The target is a DUF4367 domain-containing protein from an unclassified Paenibacillus, or possibly one domain of it, and the binder is a 94-residue minibinder.

Target sequence: MKKILISLFCISSSIGFGYVYSSSLHTHDVHNHLGATIQSDSIAEELSIPELIVKGIVIEELPEVRRETGIYNPKVDTSYLVTPVKVKVEEVISGNLIENEIIYLQRKESTDKLKTNNEVVLMLNRTSDNFYWSYNFNDGVWQVDNGIVSSSTESKMLKGFKNTDATEFVEEIKEELNNSME

Starting design: MYDVTSAIWDDDENTLELTVRDGDLVRRFVIDLDKYPGLLDRLMSPGLPNASASHETDDDGEVTLYLRQEAGNRFAIEIDEDDVETRDAEDEEQ

Predicted structure:
Amino acid sequence: MKKILISLFCISSSIGFGYVYSSSLHTHDVHNHLGATIQSDSIAEELSIPELIVKGIVIEELPEVRRETGIYNPKVDTSYLVTPVKVKVEEVISGNLIENEIIYLQRKESTDKLKTNNEVVLMLNRTSDNFYWSYNFNDGVWQVDNGIVSSSTESKMLKGFKNTDATEFVEEIKEELNNSME
Amino acid sequence: MYDVTSAIWDDDENTLELTVRDGDLVRRFVIDLDKYPGLLDRLMSPGLPNASASHETDDDGEVTLYLRQEAGNRFAIEIDEDDVETRDAEDEEQ
């Protein structure tokens, strides 16, 4: 029996439209394209989804923090823990960023967590509180080791980039996005 | 796309009810989580703060809910027509 501890506290800034009930199952599926997720038709379309694509290096691992899911259940605390990292941005490949450092969020339970001194290419979206998540789960998380990029992605559009030269990976991203600017 | 203003998980019925504000209208969509194994786990990280939604109804009356998390994750979820409710936003306040 597995228990998931998730916080119920939600600070509402609007007049309350929530219905609160006075109250899972994890299913394994390796190739789950179960009907809910939307798939891109091309590499260029996929690469246009993240708001920001950067190359950088992890310079600090930050204390874990608790975040709310915004999903209420009276019997289950749905909040979760993240282990943020500070990333020094070496290059903005796509998008707009004035800062030279960002805070990248990663779930505590993730098996692909970044550590200090990891060199990375990250495909990101910004939260309203100015942190960053990987777009589309782990598809935006790419580590560079000895000039070779790696990822746990199963994306049909991106998986062909696994274990390729990092410089070529970055140039291919730029090329795909430039060709889609019509 | 319109704001998702609440999400309620009923673990007894295994449903997720999303409330979406569309101007003067409030829509509720009930997602059957049995139909979508693993969807709840994906929605819980990073969650639904600042999520947005839209929907389409096809010629046969089938409803597709399009859901976007703030992090950019996108979903297309089939909803039974009977599991969509629309109300005036003023009727919801009391």

The site is made largely of loops. Binder strands pair with the target's backbone at A36, I38 and Y72, while binder loops lie against target Y80, R107, T127, S128 and W133.

All structures and outcomes here are computed, not measured. Each design mutates the incumbent, the best design so far, and is compared with it. Residues below belong to the binder unless marked as the target's.

## Design 1

Do V26I and R74D reduce predicted binding?

Result: No, predicted binding holds. Strand position 26 has no lasting target contact. D74 loses arginine's packing against target I49 but keeps its packing and backbone hydrogen bond with target I38, suggesting that the long side chain is dispensable.

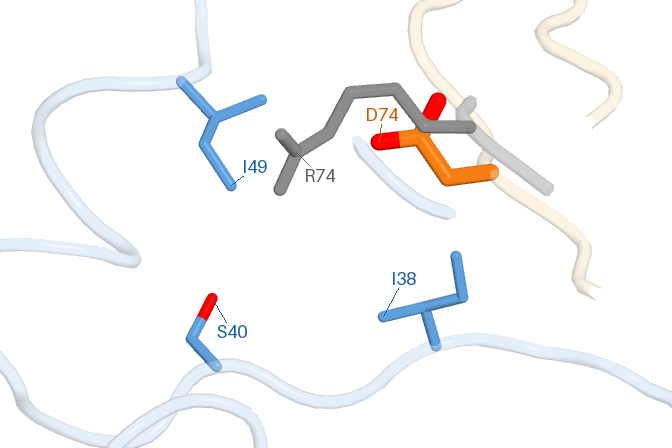
R74D near target I38, S40 and I49, with the old side chain gray, the new one orange and target residues blue. The close-ups each come from a single predicted structure, whose polar contacts are dashed; only those that persist from model to model count as bonds in the text.

## Design 2

Pick the word for predicted binding with P46A and E70Q: stronger or weaker?

Result: Weaker, as modelled. Both sit in loops. A46 still rests on target W133 but loses the backbone hydrogen bond to target Y80. Neutral Q70 keeps its packing but drops glutamate's hydrogen bonds to target S128. Either loss could be responsible.

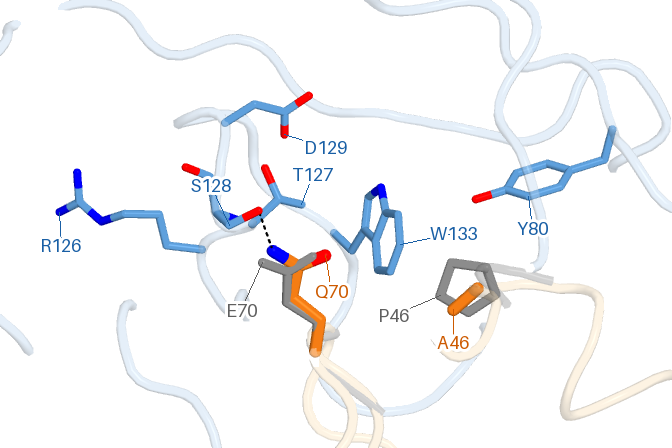
P46A and E70Q amid target Y80, T127, S128 and W133.

## Design 3

Is the E93P variant a stronger or weaker predicted binder than the incumbent?

Result: Neither, it is predicted to be on par. Neither side chain at this tail position stays in contact with the target.

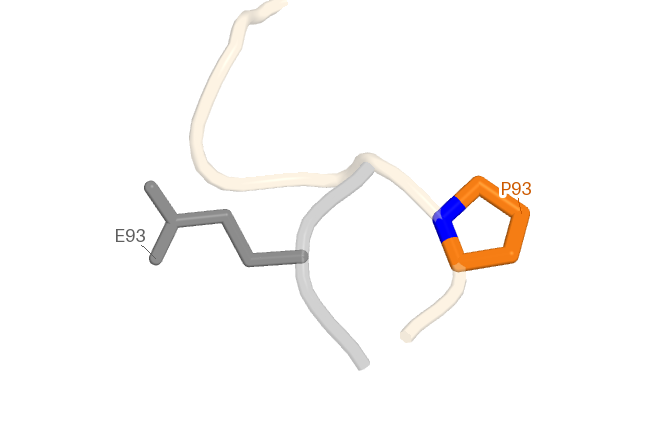
E93P, with no target residue close enough to draw.

## Design 4

Would the variant with V26I and E70P be predicted to engage the target better?

Result: No, the incumbent is predicted to bind better. I26 again sits off the interface. Proline has no polar side chain, and P70 gives up the packing on target T127 and S128 and the hydrogen bonds to the latter, merely grazing target N125. That is the likelier cause.

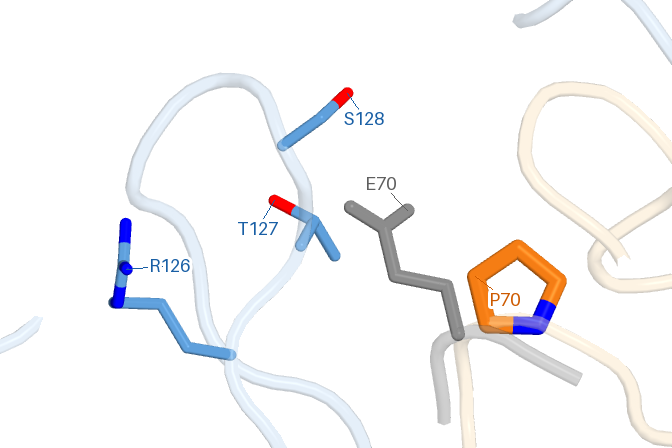
E70P beside target R126, T127 and S128.

## Design 5

Would A7L with N73T be a gain or a loss for predicted binding?

Result: A predicted loss. In the first strand, L7 keeps alanine's contacts with target I71 and Y72. In the sixth, N73 packs against target F137 and hydrogen bonds to its backbone, whereas the shorter T73 bonds to target Y135's backbone instead. The lost packing may matter, though neither mutation is isolated.

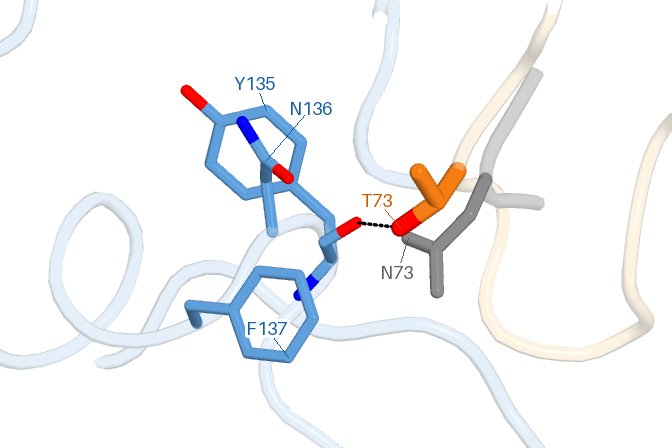
N73T near target Y135, N136 and F137.

## Design 6

Is the variant with R68V and E92D predicted to bind more tightly or loosely?

Result: Neither; predicted affinity is about the same. Strand residue R68 only brushes target I49, so valine forfeits little, and position 92 has no lasting contact.

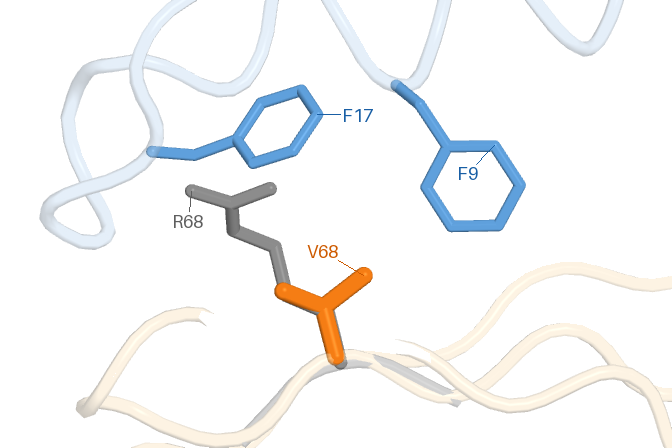
R68V with target F9 and F17.

## Design 7

Do A7G and Y66D reduce predicted binding?

Result: No, predicted binding holds. G7 loses the packing on target I71 but keeps the backbone hydrogen bond to target Y72. Strand position 66 only skims target I38 either way. A new hydrogen bond from R42 to target N136 may offset lost packing.

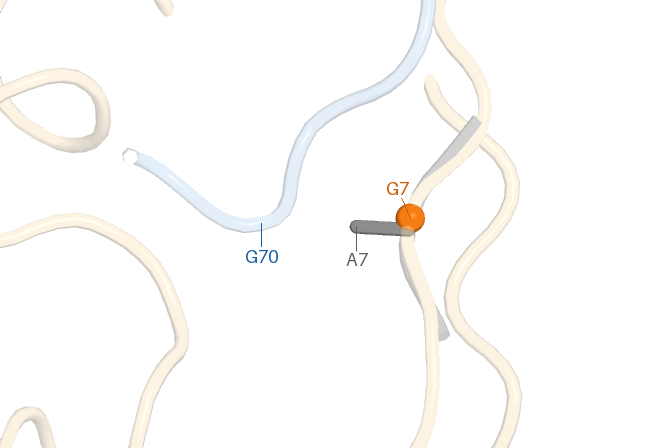
A7G beside target G70.

## Design 8

With E70D and E78T, is predicted binding stronger or weaker?

Result: Stronger, as modelled, and this becomes the incumbent. D70 keeps the packing on target T127 and S128 and the hydrogen bonds to the latter, despite the like charge of nearby target D129. Strand position 78 makes no lasting contact. P49 gains packing on target G70, while N50 loses its hydrogen bond to target S128. The shorter acid may seat the loop better, but the pair shares the credit here.

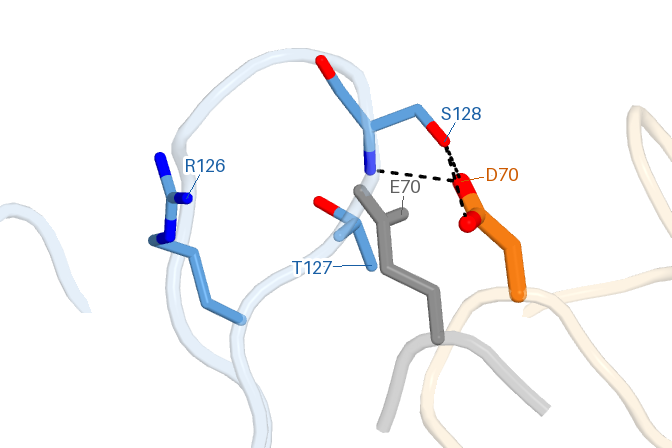
E70D beside target R126, T127 and S128.

## Design 9

Is the G72K variant a stronger or weaker predicted binder?

Result: Much weaker, as predicted. G72, in the sixth strand, hardly contacts target N125. Lysine reaches target I49, but the binder shifts, pulling P49 off target T69 and G70, and D70 off target T127. This spot probably needs glycine's small size or backbone freedom.

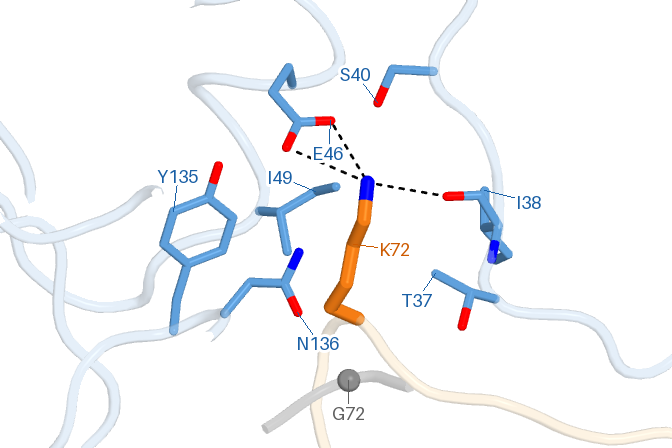
G72K among target I38, I49, Y135 and N136.

## Design 10

Would the V63N variant be preferred for predicted binding?

Result: No, the prediction favors the incumbent. Neither residue holds a target contact, so contacts do not explain this. Asparagine suits strands less well than valine and may unsettle the fold.

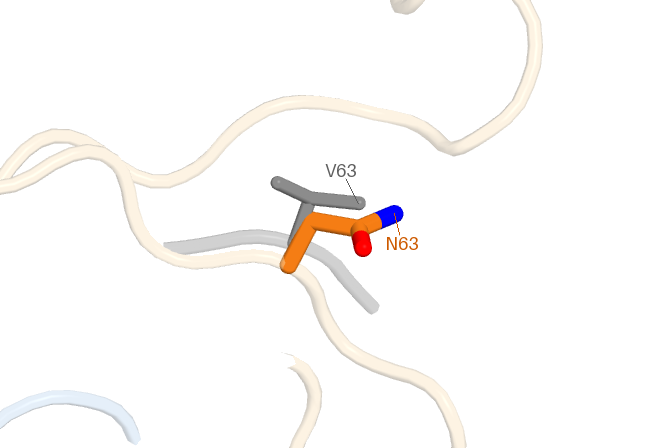
V63N, with no target residue close enough to draw.

## Design 11

Would S45A be a gain or a loss for predicted binding?

Result: A predicted gain, and the new incumbent. Loop residue S45 packs against target R107; alanine keeps this and adds target Y80. Nearby, D41 forms a salt bridge with target R107. Serine's hydroxyl has no hydrogen bond to the target, so a plain methyl plausibly fits better against the aromatic ring.

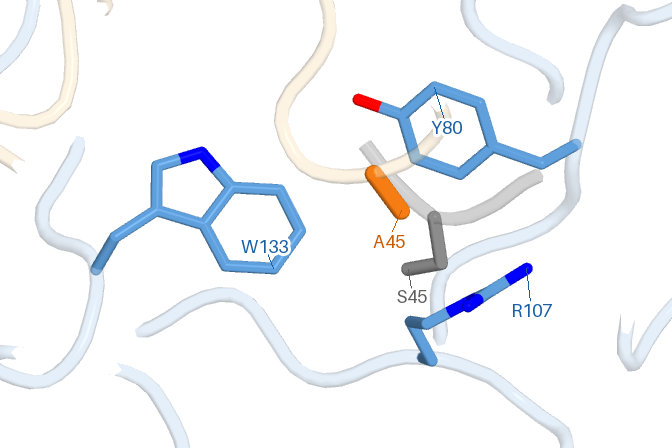
S45A near target Y80, R107 and W133.

## Design 12

Do A7R and K35E make a tighter or looser predicted binder?

Result: Far looser, as modelled. R7 retains the contacts with target I71 and Y72, and loop position 35 has no lasting contact. Elsewhere, P49 leaves target G70, and D70 stops packing on target S128. A bulky charge beside target I71 may displace the binder, but K35E could also contribute.

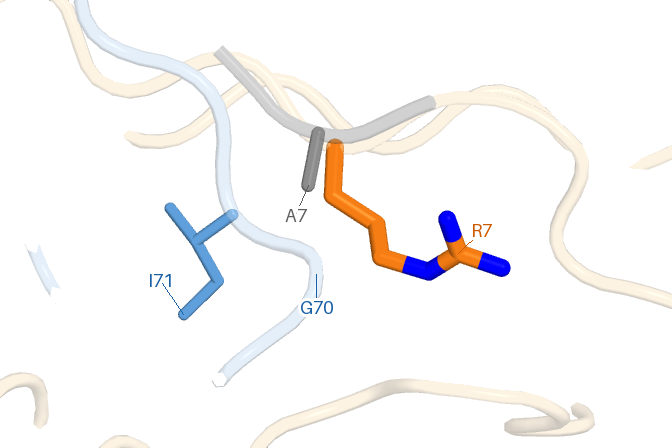
A7R beside target G70 and I71.

## Design 13

Do M44L and P46V reduce predicted binding?

Result: Yes, predicted binding falls. In the helix, L44 keeps methionine's packing on target T69 and T78, adding target I71 and a backbone hydrogen bond to target R107. V46 keeps proline's contacts. However, D41's salt bridge and A45's packing disappear, which may outweigh the additions.

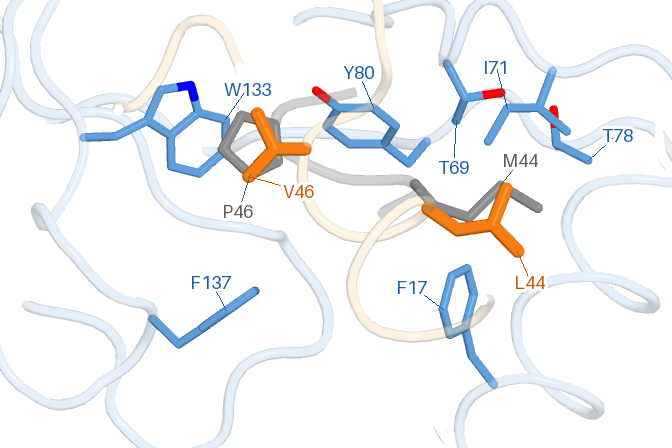
M44L and P46V near target T69, I71, T78, Y80 and W133.

## Design 14

With P46V alone, is predicted binding stronger or weaker?

Result: Weaker, as modelled. Valine still contacts target Y80 and W133, but D41's salt bridge and A45's packing vanish again, despite new backbone hydrogen bonds to target R107. Proline's rigid ring probably shapes the loop for its neighbors.

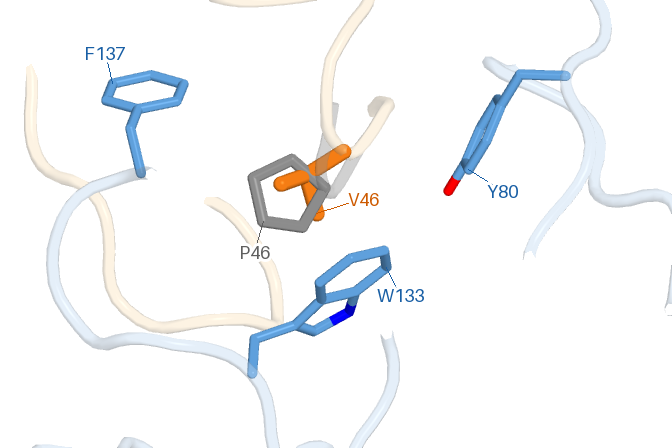
P46V near target Y80, W133 and F137.

## Design 15

Do M44L and F75Y make a stronger or weaker predicted binder?

Result: Weaker, as predicted. L44 again adds target I71. Strand residue F75 packs against target A36, T37 and F137, but Y75 keeps only the first, and D41's salt bridge breaks. The added hydroxyl may fit poorly, though M44L cannot be excluded.

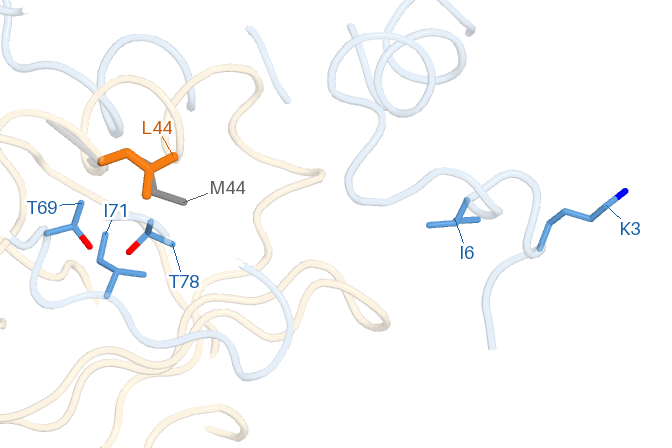
M44L near target T69, I71 and T78.

## Design 16

Would the variant with R42D and D70E be predicted to engage the target better?

Result: No, the incumbent is predicted to bind better. Helix residue D42 keeps arginine's packing on target F137 and adds target H33. E70 preserves aspartate's packing and hydrogen bonds, yet P49 leaves target G70 and R74 leaves target I49. Either mutation could cause this shift.

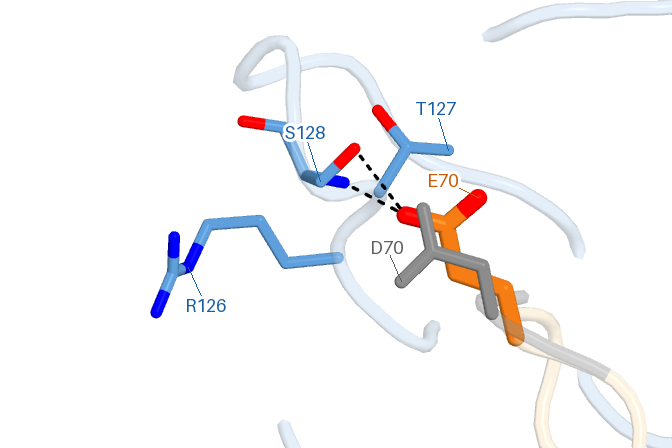
D70E beside target R126, T127 and S128.

## Design 17

Would D70E alone be a gain or a loss for predicted binding?

Result: A predicted loss. E70 still bonds to target S128's backbone but loses the other hydrogen bond and the packing there. N50 regains its bond to target S128, while D41's salt bridge and P49's packing go. With the charge unchanged, the extra length seems to be the drawback, which supports a role for E70D in design 8.

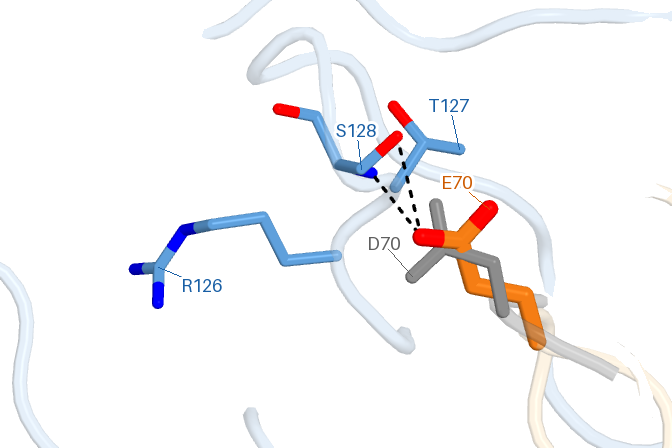
D70E near target R126, T127 and S128.

## Design 18

Do N73G and R74I make a tighter or looser predicted binder?

Result: Looser, as modelled. In the incumbent, N73 hydrogen bonds to target N136's backbone and packs on target F137; glycine loses both, and F75 also leaves target F137. I74 gives up target I49 but gains a backbone hydrogen bond to target I38. Since position 74 tolerates aspartate in design 1, N73G is the likelier cause.

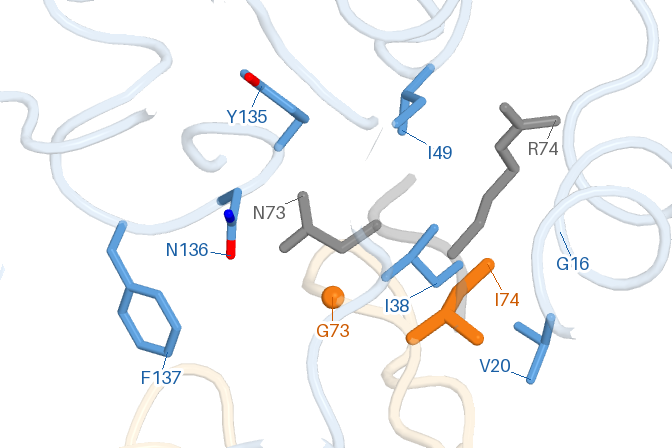
N73G and R74I among target I38, I49, Y135, N136 and F137.

## What the target wants

The overall best is design 11, carrying S45A, E70D and E78T. It is predicted to bind far better than the start, with a confidently modelled interface.

Final design: MYDVTSAIWDDDENTLELTVRDGDLVRRFVIDLDKYPGLLDRLMAPGLPNASASHETDDDGEVTLYLRQDAGNRFAITIDEDDVETRDAEDEEQ

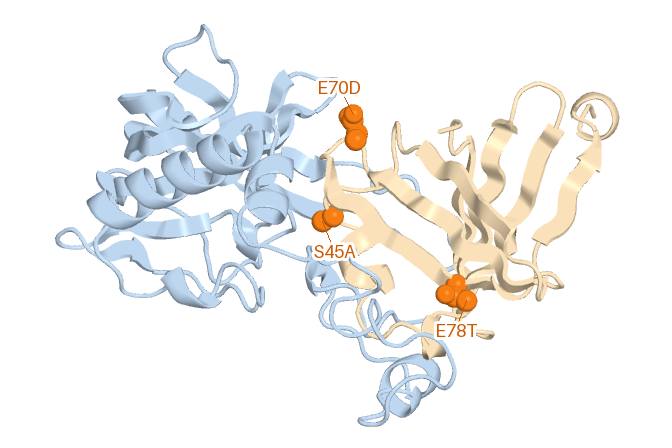
The final complex, with the target pale blue, the binder pale orange and side chains that differ from the start as orange spheres.

The predicted interface rests on backbone pairing: A7 and W9 with target Y72, L48 with target T69, and A76 with target A36. W9 also packs on target N73, V76 and T78, while D11 and D12 form salt bridges with target K75, although none of these three is varied.

The predictions favor small nonpolar alanine at 45 against target Y80 and R107, rigid proline at 46 against target W133, and short, acidic aspartate at 70 to hydrogen bond with target S128. Less firmly, since the evidence comes from paired mutations, they favor a small residue at 7, methionine at 44, and N73 and F75 against target F137.

They disfavor lysine in place of G72, valine at 46, a longer acid at 70 and asparagine in place of V63. An added contact is of little predicted benefit when it dislodges the loops around it.